Recognition of a DUF192 domain-containing protein by a minibinder

The starting design, a minibinder of 77 residues, had this sequence: QLLLKFYPHINDDVEEFMEQLKGLGKEELKKQFEEGRKELEEMVKNAKDPAEKKVLEKMLKFFIAIEKHEMKKADAQ

Its target was a DUF192 domain-containing protein from a Gemmatimonadota bacterium: MKIVHWPFTIILAIGSVLGTARDSRFVAQSSLTQVGTALVILDNDTITAEVAATSEERSKGLMDREEVPDGTGMLFTFEREAMRTFWMQDTLVDLDIAFLDASMTIIDIQEMESGSSQIYESSGPAKFALEVPKGWFAEHHIMIGSRAKIVFL

In silico complex, binder last:
Amino acid sequence: MKIVHWPFTIILAIGSVLGTARDSRFVAQSSLTQVGTALVILDNDTITAEVAATSEERSKGLMDREEVPDGTGMLFTFEREAMRTFWMQDTLVDLDIAFLDASMTIIDIQEMESGSSQIYESSGPAKFALEVPKGWFAEHHIMIGSRAKIVFL
Amino acid sequence: QLLLKFYPHINDDVEEFMEQLKGLGKEELKKQFEEGRKELEEMVKNAKDPAEKKVLEKMLKFFIAIEKHEMKKADAQ
Repeated sequence: MKIVHWPFTIILAIGSVLGTARDSRFVAQSSLTQVGTALVILDNDTITAEVAATSEERSKGLMDREEVPDGTGMLFTFEREAMRTFWMQDTLVDLDIAFLDASMTIIDIQEMESGSSQIYESSGPAKFALEVPKGWFAEHHIMIGSRAKIVFL
Repeated sequence: QLLLKFYPHINDDVEEFMEQLKGLGKEELKKQFEEGRKELEEMVKNAKDPAEKKVLEKMLKFFIAIEKHEMKKADAQ
């Protein structure tokens, strides 16, 4: 079985100064790329979330934001469940993250420190991730096993 | 001119690569990361455009963070 040298290919594709090495299969190639908004309802509480649905939107996340107001956040959407990996380098605010499976059930909640060089990997396959201001899940008693309702606007 | 931007918050190609690393032995994993790091370090060293060099340096930092994370997981097993 041949080992694929993806690290070299991924790094070269992302870092190429000659332009078109991005994976041509990612969703942003479609003519319908839009940044949306969703309401993420957890019990009696709602996050108004910006939606990161394309590879570029997800890779940027909430970088460069100096604040994330209470009751707001970012919802990361994926085409399928998989292990998810987040990195907080260059993110200026502390965030908490919930990973949700395809049934919109929270399977994992982690606290993420602004500017950390730590890799934050989901504890299981996730189809959604919700970033909120630090402490929001605890304040609203949102726990692993909580089921979200997501309304895309 | 299009300038490449590197936003590492979550990266789909890196996640796919990490999935493919599952099942590798510790020594093979170390070898893969050492080879990748050395190649990226050479790209940083040889970059002539300051904007390109800055992007490559951020990519190298991200690569090292991934290596550390994966080697820590390998040590725990």

All structures and binding effects were predicted by computation, and none was measured.

The binder met the target with an N-terminal loop and three helices. In the loop, His9 formed backbone hydrogen bonds with target Ser59 and Trp87 and also bonded to target Glu131. On the first helix, Asp12 and Glu15 formed salt bridges with target Arg58 and Arg84, respectively. The second helix touched target Phe8 and Ile11, while the third lay across target Trp87 and Ile119 and reached target Glu121. Each step altered the template, meaning the best design up to that point.

Step 1. The modeled complex suggested that D12E with F63Y left binding about the same. Binder Glu12 kept the salt bridge to target Arg58, while binder residue 63, on the third helix, moved from target Pro7 to Trp6. The pose shifted, and binder Ile10 lost its backbone hydrogen bond with target Ser59. The starting design remained the template.

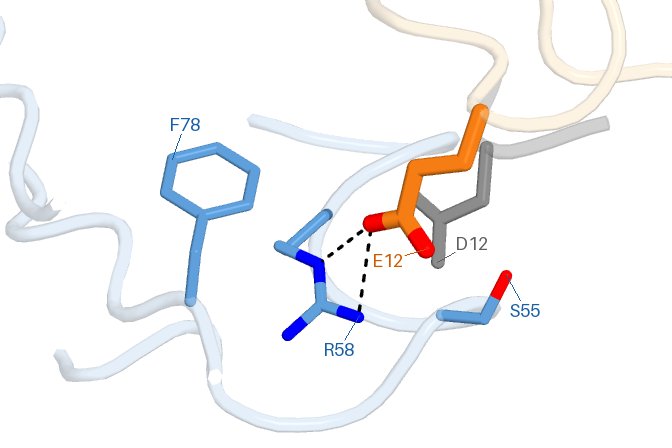
D12E beside target Ser55, Arg58 and Phe78, with the old side chain gray, the new one orange and target residues blue. In every panel, a dashed line is a polar contact in that particular model; the text goes by what most predictions agree on, which may be fewer bonds.

Step 2. In a word, the predicted effect of D12E with E52R was neutral. Binder Glu12 again paired with target Arg58 and now reached target Phe78, but it also approached target Glu79, whose like charge may have offset the gain. Binder residue 52, on the third helix, made no stable contact in either form. Neither change was kept.

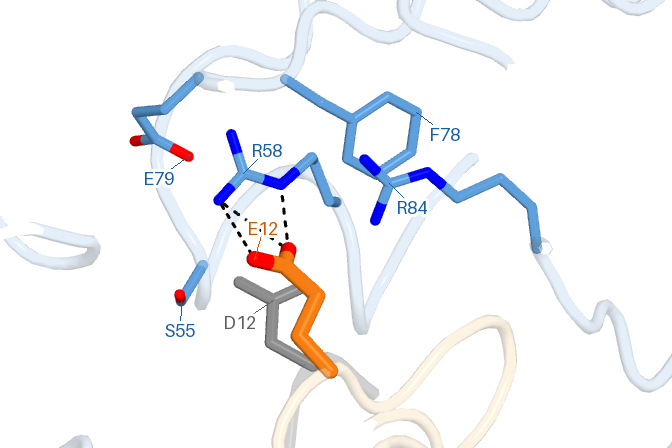
D12E among target Arg58, Phe78, Glu79 and Arg84.

Step 3. E16Q and F63T in the binder left predicted binding roughly as it was. Position 16, on the first helix, stayed clear of the target, and binder Thr63 touched target Trp6 where phenylalanine had touched target Pro7. A ring at position 63 seemed dispensable in this setting. The template was unchanged.

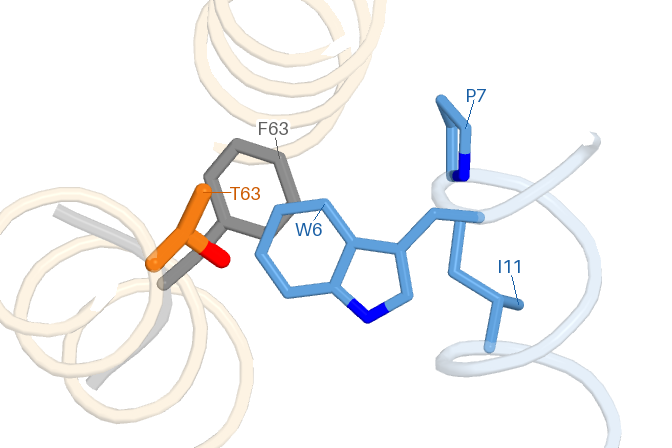
F63T near target Trp6, Pro7 and Ile11.

Step 4. Predicted affinity after P8V and Q20V stood far below that of the template. Binder Pro8 had rested against target Trp87, whereas Gln20, on the binder's first helix, had only grazed target Val4. The variant could not be placed reliably and was discarded. Proline's rigidity may have shaped the binding loop, although the two changes were not separated.

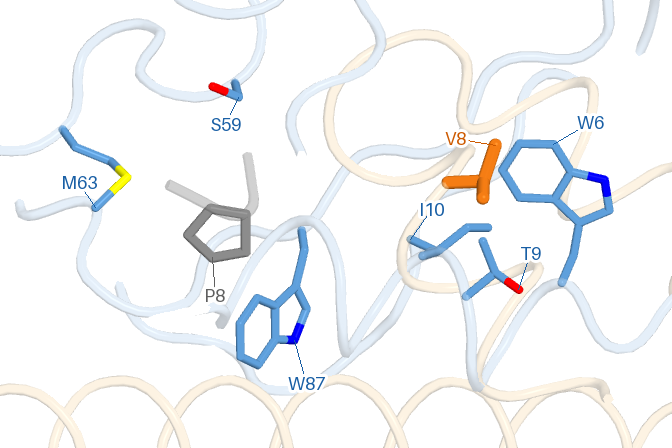
P8V laid onto the earlier design's pose, near target Ser59, Met63 and Trp87.

Step 5. The binder was modified through G36M and L56T, and its computed affinity held about steady. Neither position had engaged the target consistently. Met36, on the second helix, now lay against target Trp6 and Pro7, and Thr56, on the third, brushed target Ile14. The added contact brought no evident benefit, and the template stood.

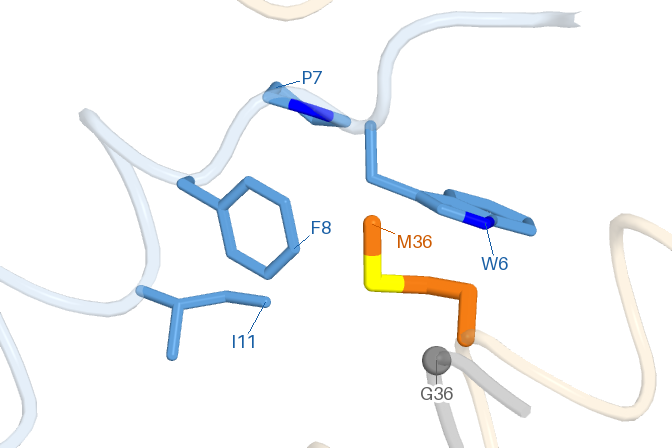
G36M beside target Trp6, Pro7, Phe8 and Ile11.

Step 6. V14A with F62Y was expected to improve binding. On the third helix, Tyr62 retained phenylalanine's contacts with target Trp87 and Ile119. On the first, residue 14 traded a glancing contact with target Ile10 for one with target Pro7. The pose shifted, perhaps into a better fit, but the contacts did not explain the gain. Both changes entered the template.

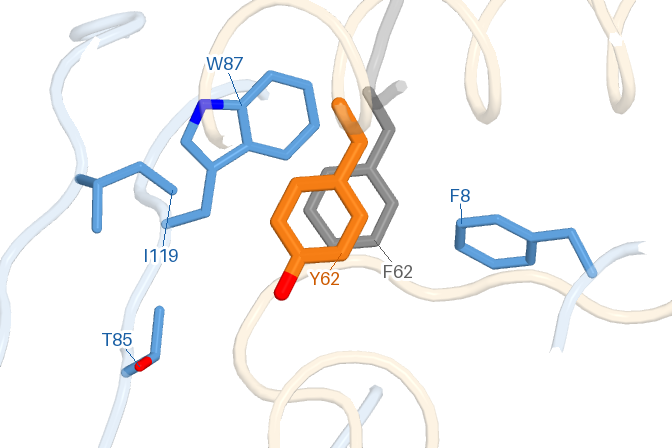
F62Y with target Thr85, Trp87 and Ile119.

Step 7. Modeling suggested that F17M with Y62N loosened binding greatly. Binder Phe17, on the first helix, had covered target Val4 and Trp6, and binder Tyr62 had covered target Trp87 and Ile119. No dependable pose emerged without the two rings, plausibly because flexible methionine and small, polar asparagine could not replace their flat surfaces. The pair was dropped.

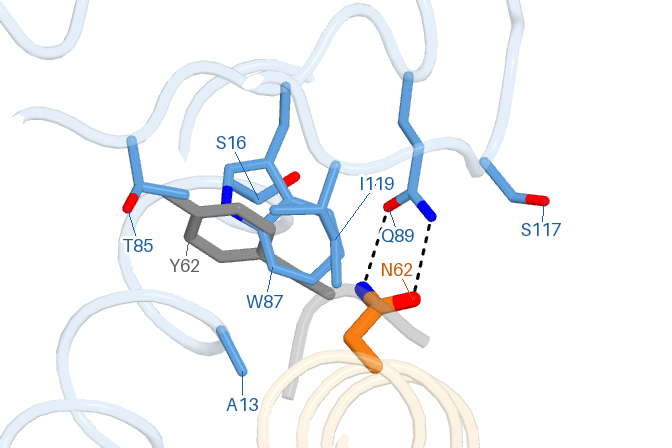
Y62N near target Trp87, Gln89, Ser117 and Ile119.

Step 8. The prediction for D12E with F63Y, repeated on the current template, was in a word better. Binder Glu12 kept the bridge to target Arg58 but lacked aspartate's hydrogen bond to target Ser55. Binder Tyr63 spanned target Trp6 and Pro7, where phenylalanine had met only Trp6, and binder Leu56 and Ile66 gained contacts with target Ile11 and Trp6, respectively. Both changes were adopted. Since they had been neutral in step 1, their benefit apparently depended on V14A, F62Y or both.

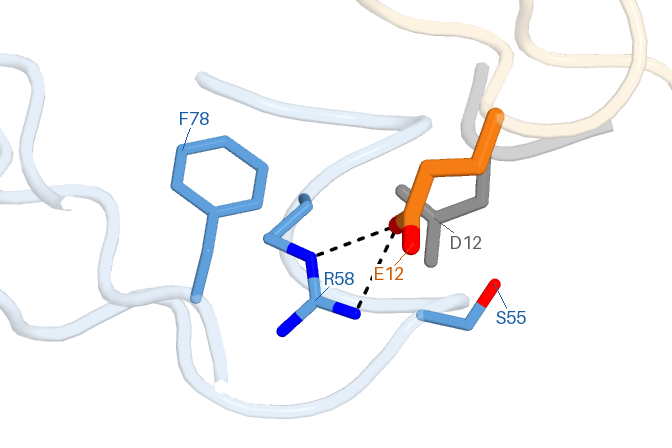
D12E with target Ser55, Arg58 and Phe78.

Step 9. L3V and A65L in the binder sharply weakened predicted binding. Loop residue 3, previously free, now skimmed target Ile11, Leu12 and Ala13. Leu65, on the third helix, kept alanine's contacts with target Trp87 and Ile119 and added target Ser117. However, the pose moved, and binder Leu56 and Met59 left target Ile11. The larger side chain may have displaced the helix. Neither change was retained.

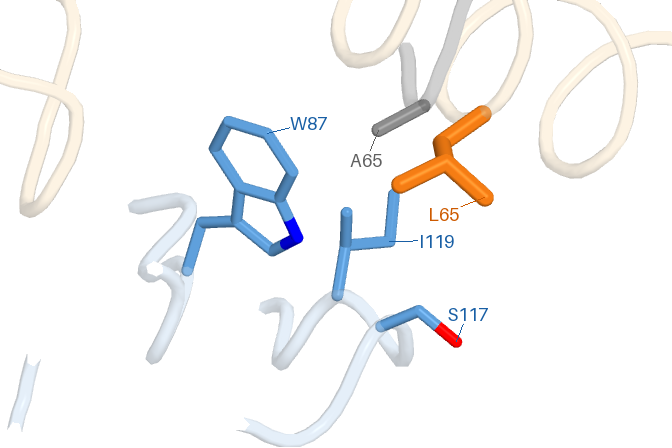
A65L beside target Trp87, Ser117 and Ile119.

Step 10. Computed affinity after I10Q and K61A stood above that of the template. In the loop, Gln10 gave up contact with target Arg84, stayed against target Phe78 and Phe86, and added a hydrogen bond to target Arg58. Binder Glu12 gained a salt bridge to target Arg84. On the third helix, Ala61 kept contact with target Trp87 but lost lysine's hydrogen bond to target Gln89. The richer polar network around the arginines was a plausible cause, though neither change was isolated. Both were carried forward.

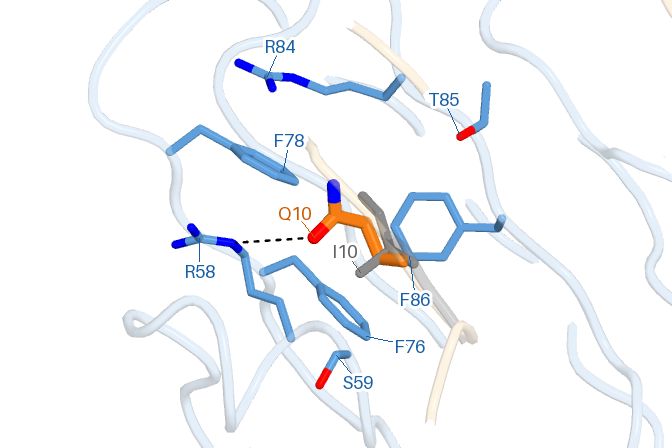
I10Q among target Arg58, Phe78, Arg84 and Phe86.

Step 11. The binder was altered through E12R and E70S, and its predicted affinity fell steeply, leaving no trustworthy pose. Binder Glu12 had bridged target Arg58 and Arg84, so an arginine there probably met repulsion. Removing the third helix's Glu70 from beside the like charge of target Glu121 evidently did not compensate. The template was kept.

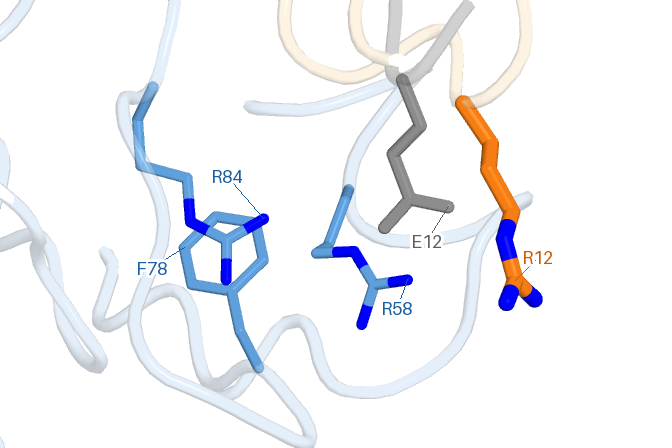
E12R with target Arg58, Phe78 and Arg84.

Step 12. L40H with Y63W was expected to weaken binding. Binder Trp63 still met target Trp6 but lost tyrosine's contact with target Pro7, and binder Leu4 left target Ile14. Position 40, on the second helix, had no lasting target contact before or after, although histidine might have disturbed the binder's own packing. The variant was set aside.

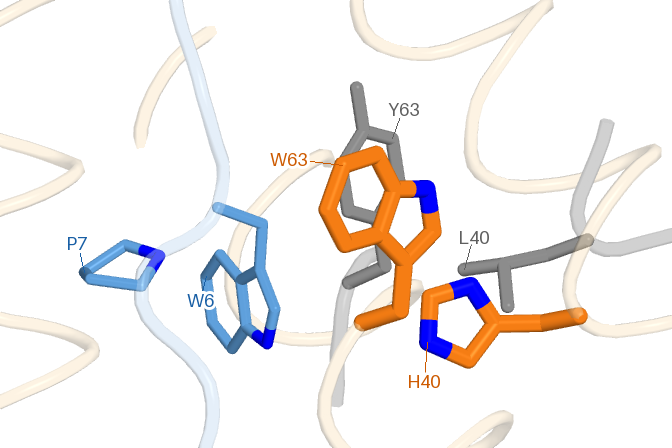
Y63W and L40H, with target Trp6 and Pro7.

Step 13. The model suggested that E15R with H69W loosened binding severely, and it gave no reliable placement. Binder Glu15 had paired with target Arg84 and bonded to the backbone of target Thr85. His69, on the third helix, had touched target Ile119 and hydrogen-bonded to target Glu121. Either the charge reversal or tryptophan's bulk could have been responsible, and both were rejected.

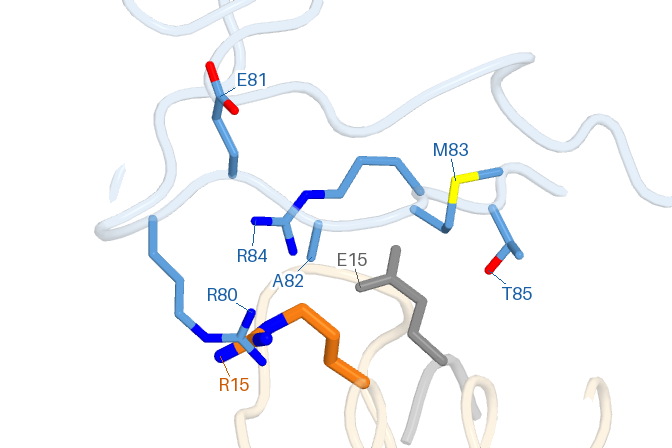
E15R laid onto the earlier design's pose, near target Met83, Arg84 and Thr85.

Step 14. Put briefly, the prediction for A61I with Y62W was far worse. Both binder residues still touched target Trp87, but Trp62 lost tyrosine's contact with target Ile119, and binder Ala65 came away from target Trp87. Enlarging two neighbors at once may have crowded this face of the third helix. The template stayed.

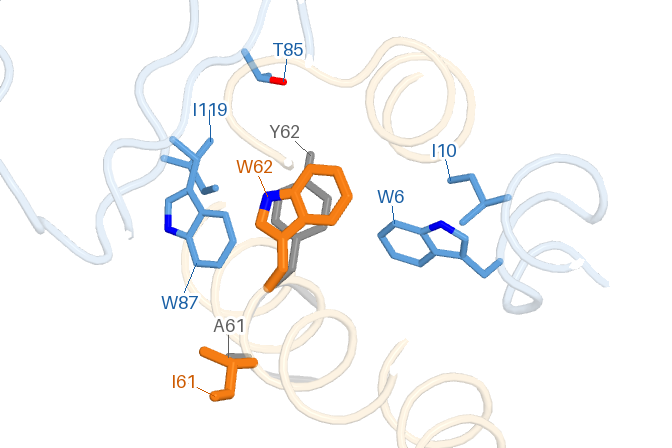
Y62W and A61I near target Trp6, Trp87 and Ile119.

Step 15. G36M and K73E in the binder greatly weakened modeled binding. Binder Met36 reached target Trp6, while residue 73, on the third helix, lost its salt bridge to target Glu121. The pose shifted, and binder Tyr7 lost its backbone hydrogen bond to target Ser59. Since G36M had been tolerated in step 5, albeit in another background, the charge reversal was the likelier cause. Neither was kept.

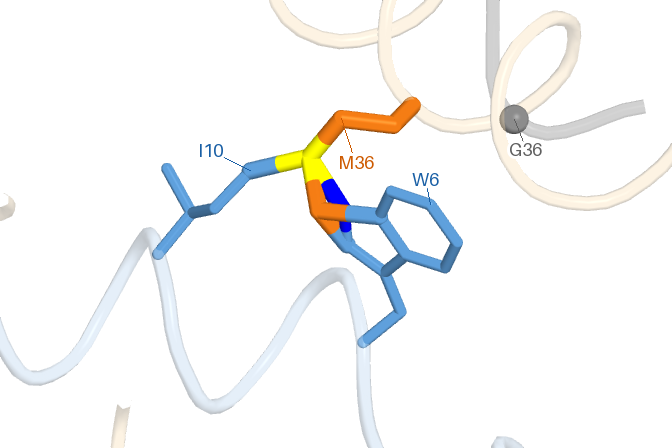
G36M beside target Trp6 and Ile10.

Step 16. Predicted affinity after M18R and I66V stood far below that of the template. Residue 18, on the first helix, exchanged contact with target Thr85 for a salt bridge to target Glu121. Val66, on the third, kept isoleucine's contacts with target Trp6 and Ile119. Meanwhile, binder Glu12 lost its bridge to target Arg84, and binder Ala61 left target Trp87. The new ion pair apparently could not repay these losses, and the variant was discarded.

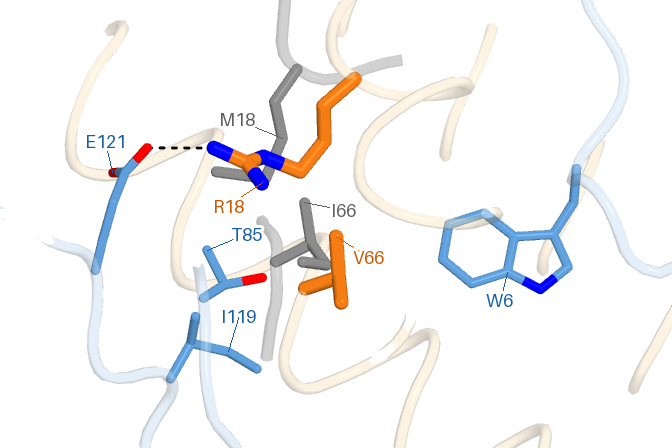
M18R and I66V with target Trp6, Thr85, Ile119 and Glu121.

The best design was the template from step 10, which carried I10Q, D12E, V14A, K61A, F62Y and F63Y. It was predicted to bind far better than the start, and its interface was modeled with confidence.

Its sequence was: QLLLKFYPHQNEDAEEFMEQLKGLGKEELKKQFEEGRKELEEMVKNAKDPAEKKVLEKMLAYYIAIEKHEMKKADAQ

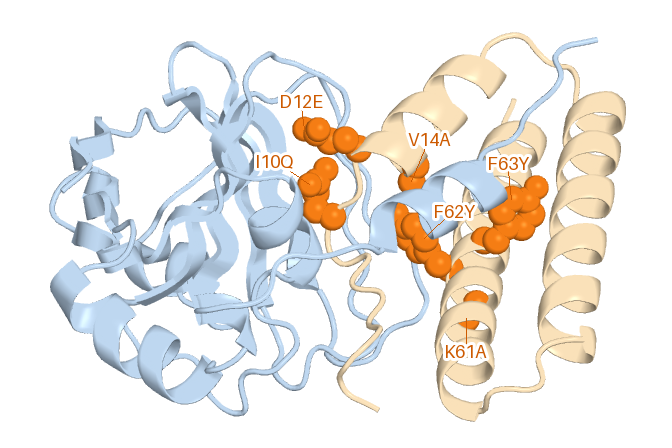
The whole final complex, with the target pale blue, the binder pale orange and side chains that differ from the start as orange spheres.

The predictions favored a binder loop with Pro8 against target Trp87 and with His9, which was never varied, bonded to target Ser59, Trp87 and Glu131. Target Arg58 and Arg84 were best served by polar and acidic partners, namely binder Gln10, Glu12 and Glu15. Across target Trp6, Pro7, Trp87 and Ile119, the favored binder offered aromatic rings at Phe17, Tyr62 and Tyr63, with small alanines at 14, 61 and 65. Binder Met18 lay against target Thr85, while binder His69 and Lys73 gave target Glu121 a hydrogen bond and a positive charge.

The predictions disfavored variants that reversed the charge at binder position 12, 15 or 73, removed Pro8, or lost the rings at 17 and 62. The same held for those with tryptophan at 62, 63 or 69, bulky branched residues at 61 or 65, or arginine at 18. Because every change came with a partner, these preferences for individual positions remained inferences.